Designing a minibinder for a PadR transcription regulator

Target, PadR N-terminal domain-containing transcription regulator from Actinomycetes (possibly one domain of it): MMPIRKQSKARARQYPAGNVRHCRRVPVDSLHVKADALRGHLDALLLAVLEDCPRHGYAIIEALQVRSGGVLSLPTGTVYPALRRLERAGYVESTWSTVAGRERRTYQLTADGRKTLAAERSTWAEFITTIGAFLSPQPGH
Starting binder, a 66-residue minibinder: PPPLSPEEAEAQARRDRATLRRLRRLEREFERETDPGERSEIVGEQIDILEEIDNNPSLLRRYLAQ

A model of the two together, with the target as the first chain:
């Protein structure tokens, strides 16, 4: 199986269901996806949260947290460099708007950003299908 | 570009340090704040400062050294 490198020693301690650990799945913990793995794809995740509507900075951070089930609880200092990278690449643009008398920077996808997001989705769909040929559970019996 | 005088360099260093202190302070405030409206204001100010850092080579160098 994949080397569980959660923390190298992989907490061999148990968190069992049914009294013995082993190989059962704890529903909340089974949603636990390594945050570092998701950070490696932060640029694509940013494109995805901007697909439906423009968002100001906090709305982006909140969308990452909600859609990841809480795994991506990122500080602004992590999210901003990725937004700037996407902006410099021409995939995201930002504008100022006034809301309740205050200036807010709002981010949205460009046409190239939407195209890149579509390509990223296709790549991930193929990857998931390929991996599934090896790791999907067998049906019932 | 002409070098800054010692007085100008020190004034710039003071401003740069103050900017980074404010950013760190905002990070702590965000962790404590629970109101969505206030959290949005804090993030907006953090983005303004990060943009200032991004556009200022001496400030960026100091920021990355921390």
């Amino acid at each position: 199986m994949m080397p569980i490198r959660k923390q190298s020693k992989a907490r061999a301690r148990q968190y069992p269901a049914g009294n013995v650990r082993h190989c059962r799945r704890v529903p909340v913990d089974s949603l636990h996806v390594k945050a570092d793995a998701l950070r490696g794809h932060l640029d694509a995740l940013l494109l995805a949260v901007l697909e439906d509507c423009p968002r100001h900075g906090y709305a982006i951070i909140e969308a990452l947290q909600v859609r990841s089930g809480g795994v991506l609880s990122l500080p602004t200092g992590t999210v901003y460099p990725a937004l700037r990278r996407l902006e410099r690449a021409g995939y995201v643009e930002s504008t100022w708007s006034t809301v309740a008398g205050r200036e807010r920077r709002t981010y949205q996808l460009t046409a190239d950003g939407r195209k890149t997001l579509a390509a990223e989705r296709s790549t991930w769909a193929e990857f998931i299908t390929t991996i599934g040929a090896f790791l999907s559970p067998q049906p019932g019996h | 570009p002409p070098p800054l005088s010692p007085e100008e360099a020190e004034a710039q260093a003071r401003r740069d340090r103050a900017t980074l202190r404010r950013l760190r302070r905002l990070e702590r405030e965000f962790e404590r704040e629970t109101d969505p409206g206030e959290r949005s204001e804090i993030v907006g100010e953090q983005i303004d400062i990060l943009e200032e850092i991004d556009n200022n080579p001496s400030l960026l160098r100091r920021y990355l050294a921390q």

Where does the starting binder sit? Mostly along its helix 2, with F30 of helix 1 at the edge. On the target, helix residues G57, Y58, I61, T76 and Y80 offer a largely apolar, partly aromatic surface. Around it lie arginines: R84 and R88 on a helix, R102, R104 and R105 on strands. The binder's V43, I47 and L50 cover the apolar part, while its acids E41, E51 and D54 face the arginines. PadR proteins are bacterial regulators that bind DNA.

How is each mutant judged? A computer model predicts the complexes and ranks the binding from them; nothing here is measured at the bench. Each mutant is compared with the running best, which at first is the starting binder.

1. What does R39I do, in helix 2 of the binder?
Result: predicted affinity falls, and the starting binder stays the running best. R39 hydrogen-bonds to the target's Y58 and lies against its ring. The model gives no reliable placement for I39, so its new contacts can't be read. Isoleucine is uncharged and can't form a side-chain hydrogen bond, so losing that link to Y58 is a likely part of the cost.

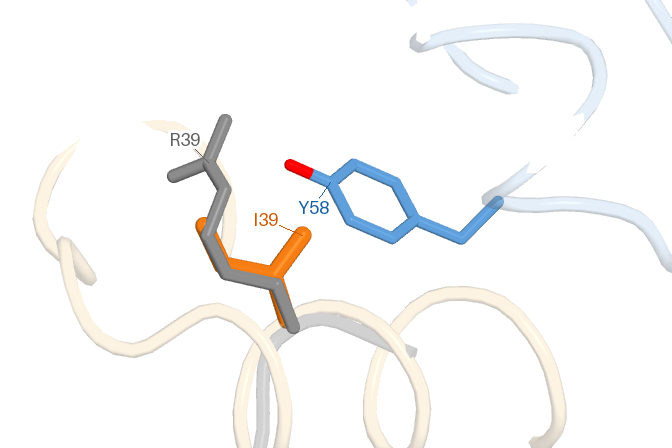
Close-up of R39I beside the target's Y58, with the old side chain in gray, the new one in orange and target residues in blue. In every panel, a dashed line is a polar contact in that particular model; some don't hold up in repeat predictions, and the text doesn't count them.

2. What does V43R do, in the middle of helix 2?
Result: a large fall in predicted affinity, so the running best is unchanged. V43 is a small apolar side chain resting against the target's G57, Y58 and I61. R43 has no dependable modelled position. The probable problem is a long, charged side chain where the target offers an apolar surface.

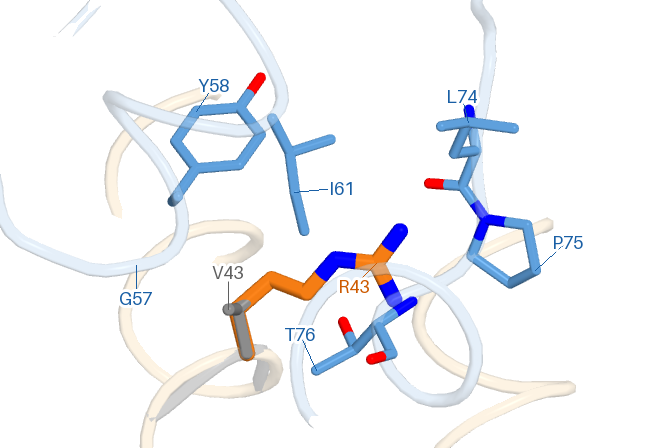
Close-up of V43R, laid onto the earlier design's pose, near the target's G57, Y58, I61 and T76.

3. What do F30M in helix 1 and E51Q in helix 2 do together?
Result: predicted affinity falls, and the running best stays put. Before the change, F30 lies against the target's Y58 and E51 forms a salt bridge with R105. Neither new side chain is placed with confidence. Glutamine has no charge, so it can't keep the salt bridge, but this mutant can't divide the loss between its two mutations.

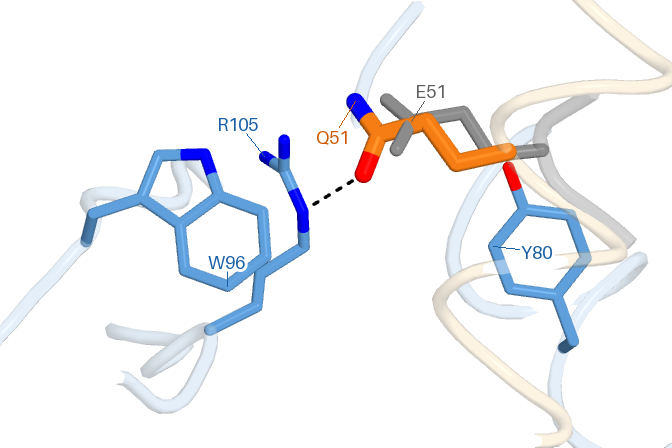
Close-up of E51Q, with the target's Y80, W96 and R105.

4. What does F30I do by itself?
Result: predicted affinity falls a long way, and the mutant is not carried forward. F30 brings an aromatic ring to the target's Y58. I30 is still apolar but has no ring, and its position in the model is uncertain. The loss of aromatic contact with Y58 is a reasonable explanation, though the missing contacts leave it unconfirmed.

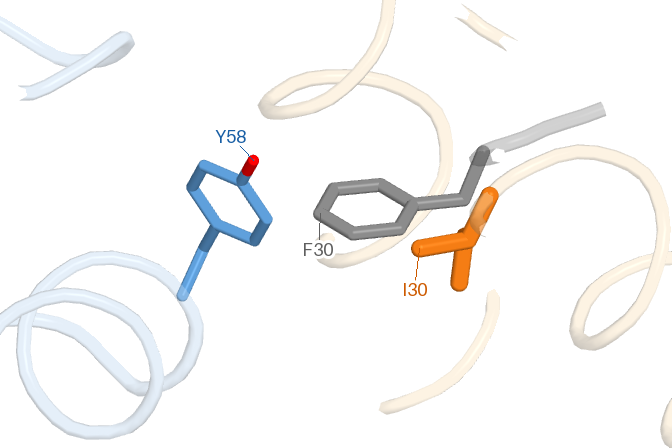
Close-up of F30I beside the target's Y58.

5. What do L50P and D54E do together, both in helix 2?
Result: the predicted affinity is far lower, and the starting binder remains the running best. L50 touches the target's T76 and Y80, while D54 forms salt bridges with R84 and R88. Neither replacement has a trustworthy pose. Proline tends to disrupt a helix, which makes L50P the natural suspect, since D54E keeps the negative charge. The two are not tested apart.

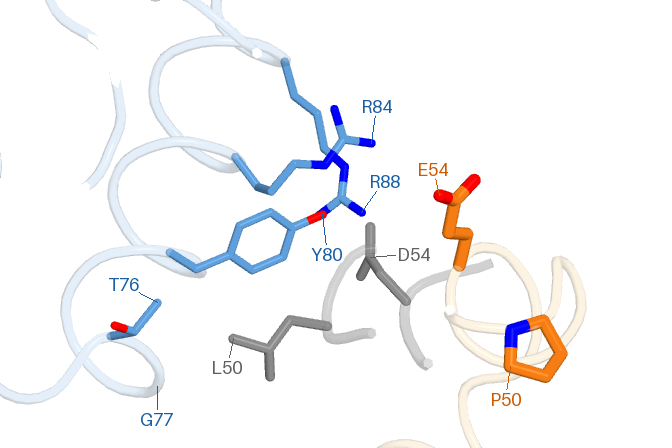
Close-up of L50P and D54E, laid onto the earlier design's pose, near the target's T76, Y80, R84 and R88.

6. What do F30V and Q46S do together?
Result: predicted affinity falls heavily, leaving the running best as it is. F30 contacts the target's Y58; Q46, in helix 2, contacts T76 and hydrogen-bonds to it. The model doesn't settle where V30 or S46 goes. Both new side chains are smaller, so lost reach is a plausible cause at either position, and the shares can't be separated.

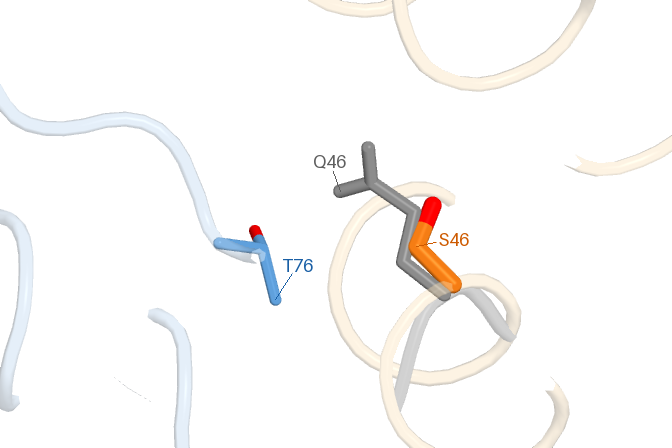
Close-up of Q46S, laid onto the earlier design's pose, near the target's T76.

7. What do R39Y and L50V do together?
Result: another large fall in predicted affinity, with no change to the running best. R39 has its hydrogen bond and contact with the target's Y58, and L50 covers T76 and Y80. The new contacts are unresolved for both. Valine is shorter than leucine and may cover less of that surface, but Y39 could be equally to blame.

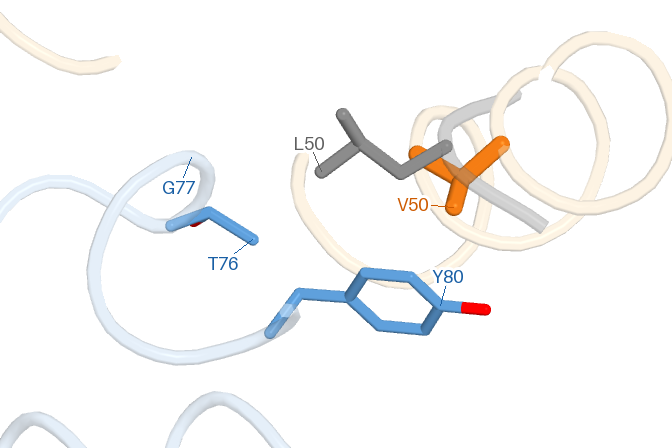
Close-up of L50V, laid onto the earlier design's pose, near the target's T76, G77 and Y80.

8. What do E41D and G44L do together, one helical turn apart?
Result: predicted affinity drops far below that of the running best, which stays. E41 forms salt bridges with the target's R102 and R104 and also lies against R102. G44 has no steady contact. Neither D41 nor L44 is placed reliably. Aspartate keeps the acid's charge, whereas leucine adds apolar bulk near arginines, a possible source of trouble that this pair alone can't prove.

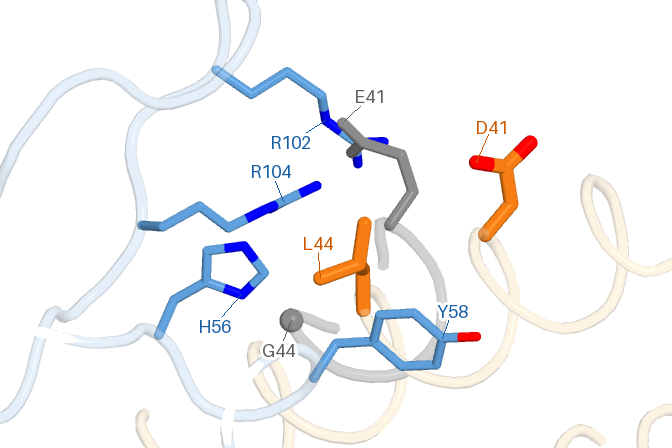
Close-up of E41D and G44L, with the target's H56, Y58, R102 and R104.

9. What does L50Y do alone?
Result: predicted affinity falls by a large margin, and the starting binder is still the running best. L50 rests on the target's T76 and Y80. Y50 would bring a ring close to Y80, but the model shows no secure position for it. The larger, more polar side chain may simply fit this spot poorly.

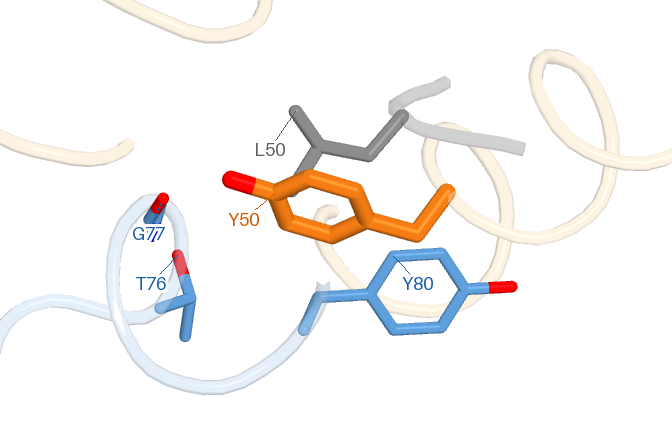
Close-up of L50Y, with the target's T76, G77 and Y80.

10. What does R39M do, at the position already tried as isoleucine and tyrosine?
Result: predicted affinity rises, so the mutant with M39 becomes the running best. The hydrogen bond from R39 to the target's Y58 disappears, but M39 still touches Y58 and now reaches Y15 and P16 as the pose shifts. Methionine's long, flexible apolar chain probably suits these neighbours. Being apolar is not enough by itself, given the result for I39.

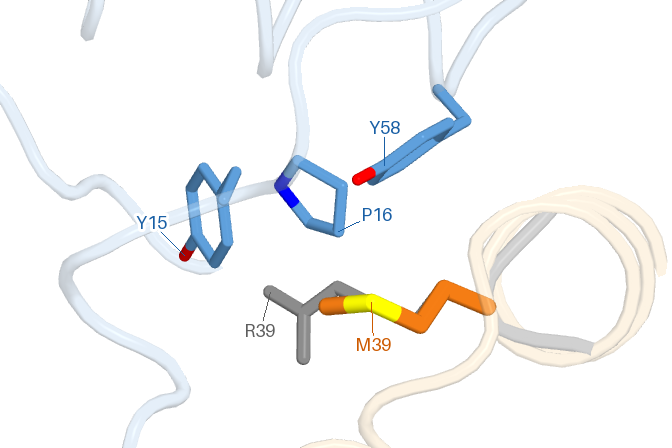
Close-up of R39M, with the old binder laid onto the new pose, near the target's Y15, P16 and Y58.

11. What does E51Q do alone, now beside M39?
Result: predicted affinity falls sharply, and the binder with M39 remains the running best. E51's salt bridge with the target's R105 is gone. Q51 instead lies against Y58 in a shifted pose, and S40 of the binder loses its hydrogen bond to R104. The likeliest reason is the loss of a negative charge from a site rich in arginines.

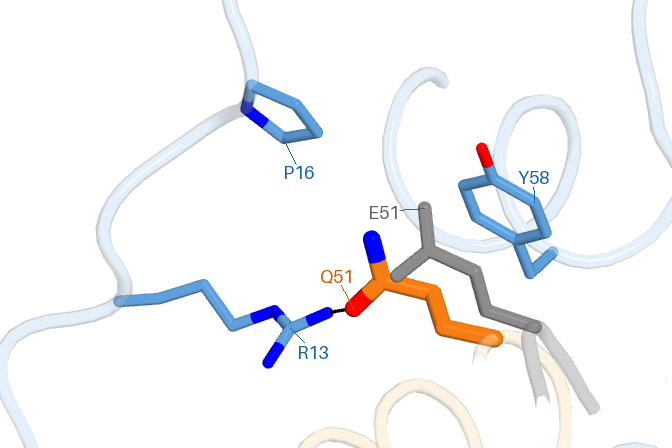
Close-up of E51Q, with the old binder laid onto the new pose, near the target's R13, P16 and Y58.

12. What does D54H do, towards the end of helix 2?
Result: predicted affinity rises, and H54 joins M39 in the new running best. In the previous pose, D54 has a salt bridge with the target's R84. H54 gives that up but lies against Y80 and R84, and its backbone hydrogen-bonds to R84. Nearby, N55 gains a hydrogen bond to R84 as well. Histidine's aromatic ring plausibly suits Y80.

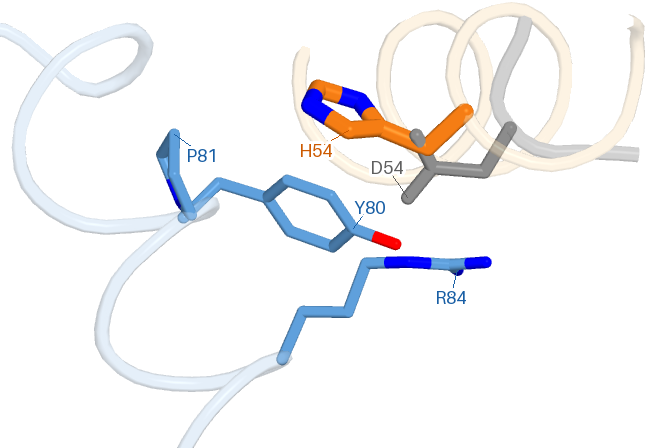
Close-up of D54H, with the target's Y80, P81 and R84.

13. What do L50F and E51D do together?
Result: a steep fall in predicted affinity, and the binder with M39 and H54 stays the running best. L50 covers the target's T76 and Y80. E51 now contacts Y80, hydrogen-bonds to it and forms a salt bridge with R84. Neither new side chain has a confident position. Aspartate keeps the charge but is shorter, so reach may matter; F50 may be just as responsible.

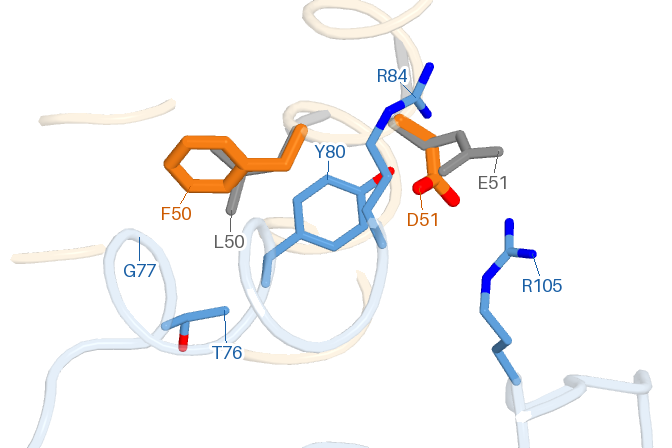
Close-up of L50F and E51D, laid onto the earlier design's pose, near the target's T76, Y80, R84 and R105.

14. What do E41D and G44D do together?
Result: predicted affinity rises, and D41 and D44 are carried forward in the running best. D41 keeps the salt bridges with the target's R102 and R104 but no longer lies against R102. D44 adds a salt bridge with R104 where glycine had no steady contact. P36 also gains contact with P16, and L50 with G77, while S40 loses contact with Y58. The extra negative charge near R104 probably helps, though the gain belongs to the pair.

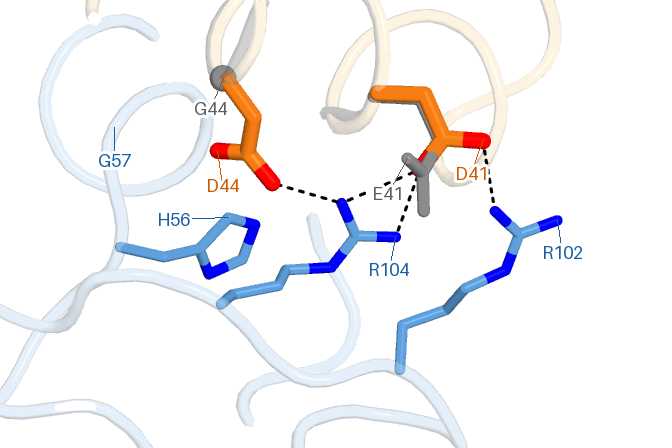
Close-up of E41D and G44D, with the old binder laid onto the new pose, near the target's H56, G57, R102 and R104.

15. What does V43Y do, at the position once tried as arginine?
Result: predicted affinity falls far, so V43 stays in the running best. Y43 keeps contact with the target's G57, Y58 and I61 and adds T76, so more contact here doesn't mean a better ranking. S40 gains contact with Y58 and a hydrogen bond to R104. But the pose shifts, F30 leaves Y15, and P36 and M39 leave P16. The bulk of tyrosine is a likely cause.

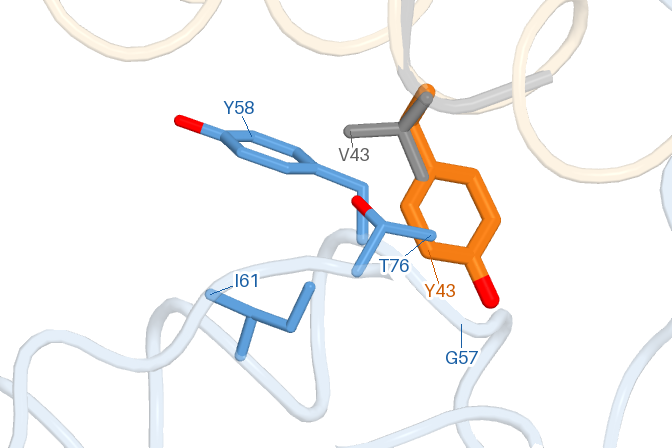
Close-up of V43Y, with the old binder laid onto the new pose, near the target's G57, Y58, I61 and T76.

16. What do F30Y and G37D do together?
Result: predicted affinity is about the same, and the running best is kept. Y30 still lies against the target's Y58 but loses contact with Y15 and the backbone hydrogen bond to R13. P36 and M39 lose P16. Residue 37 has only marginal contact with R104 before and after. These losses don't explain an unchanged ranking, and a hidden offset between the two mutations can't be excluded.

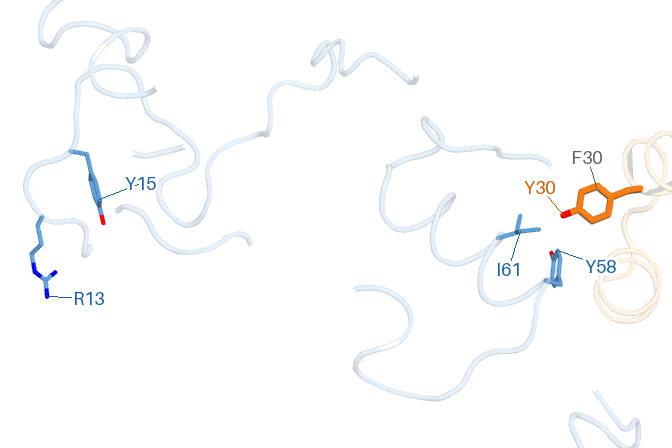
Close-up of F30Y, with the target's R13, Y15, Y58 and I61.

Which binder is the overall best? It is the one carrying R39M, D54H, E41D and G44D, and its predicted affinity is far above that of the starting binder.

Final binder: PPPLSPEEAEAQARRDRATLRRLRRLEREFERETDPGEMSDIVDEQIDILEEIHNNPSLLRRYLAQ

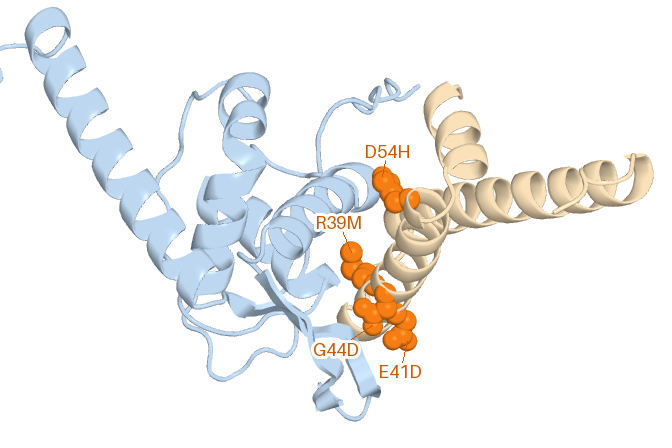
The whole final complex, with the target in pale blue, the binder in pale orange and the side chains that differ from the start as orange spheres.

What does this target want from a binder? The predictions favor a helix with an apolar stripe flanked by acids. At 43, facing G57, Y58 and I61, they favor compact valine; arginine and tyrosine both cost a great deal. At 50, facing T76, G77 and Y80, they favor leucine. Tyrosine fails there alone, while proline, valine and phenylalanine fail only in company, so their own effects stay open. I47, on T76 and Y80, is never varied.

At 30, near Y15 and Y58, an aromatic side chain looks best: isoleucine alone loses much, while tyrosine, paired with G37D, holds level. At 39, methionine suits Y15, P16 and Y58 better than arginine, and isoleucine does not. Q46 hydrogen-bonds to T76, but its one replacement comes paired with F30V, so its importance is uncertain.

Facing the arginines, the predictions favor acids at 41 and 44, towards R102 and R104, with credit shared between them. They also favor glutamate at 51, where neutral glutamine alone is costly. Position 54 is an exception: histidine, touching Y80 and R84, outranks aspartate. What to avoid, then, is charge or bulk at 43, tyrosine at 50, the loss of the ring at 30 and the loss of the acid at 51.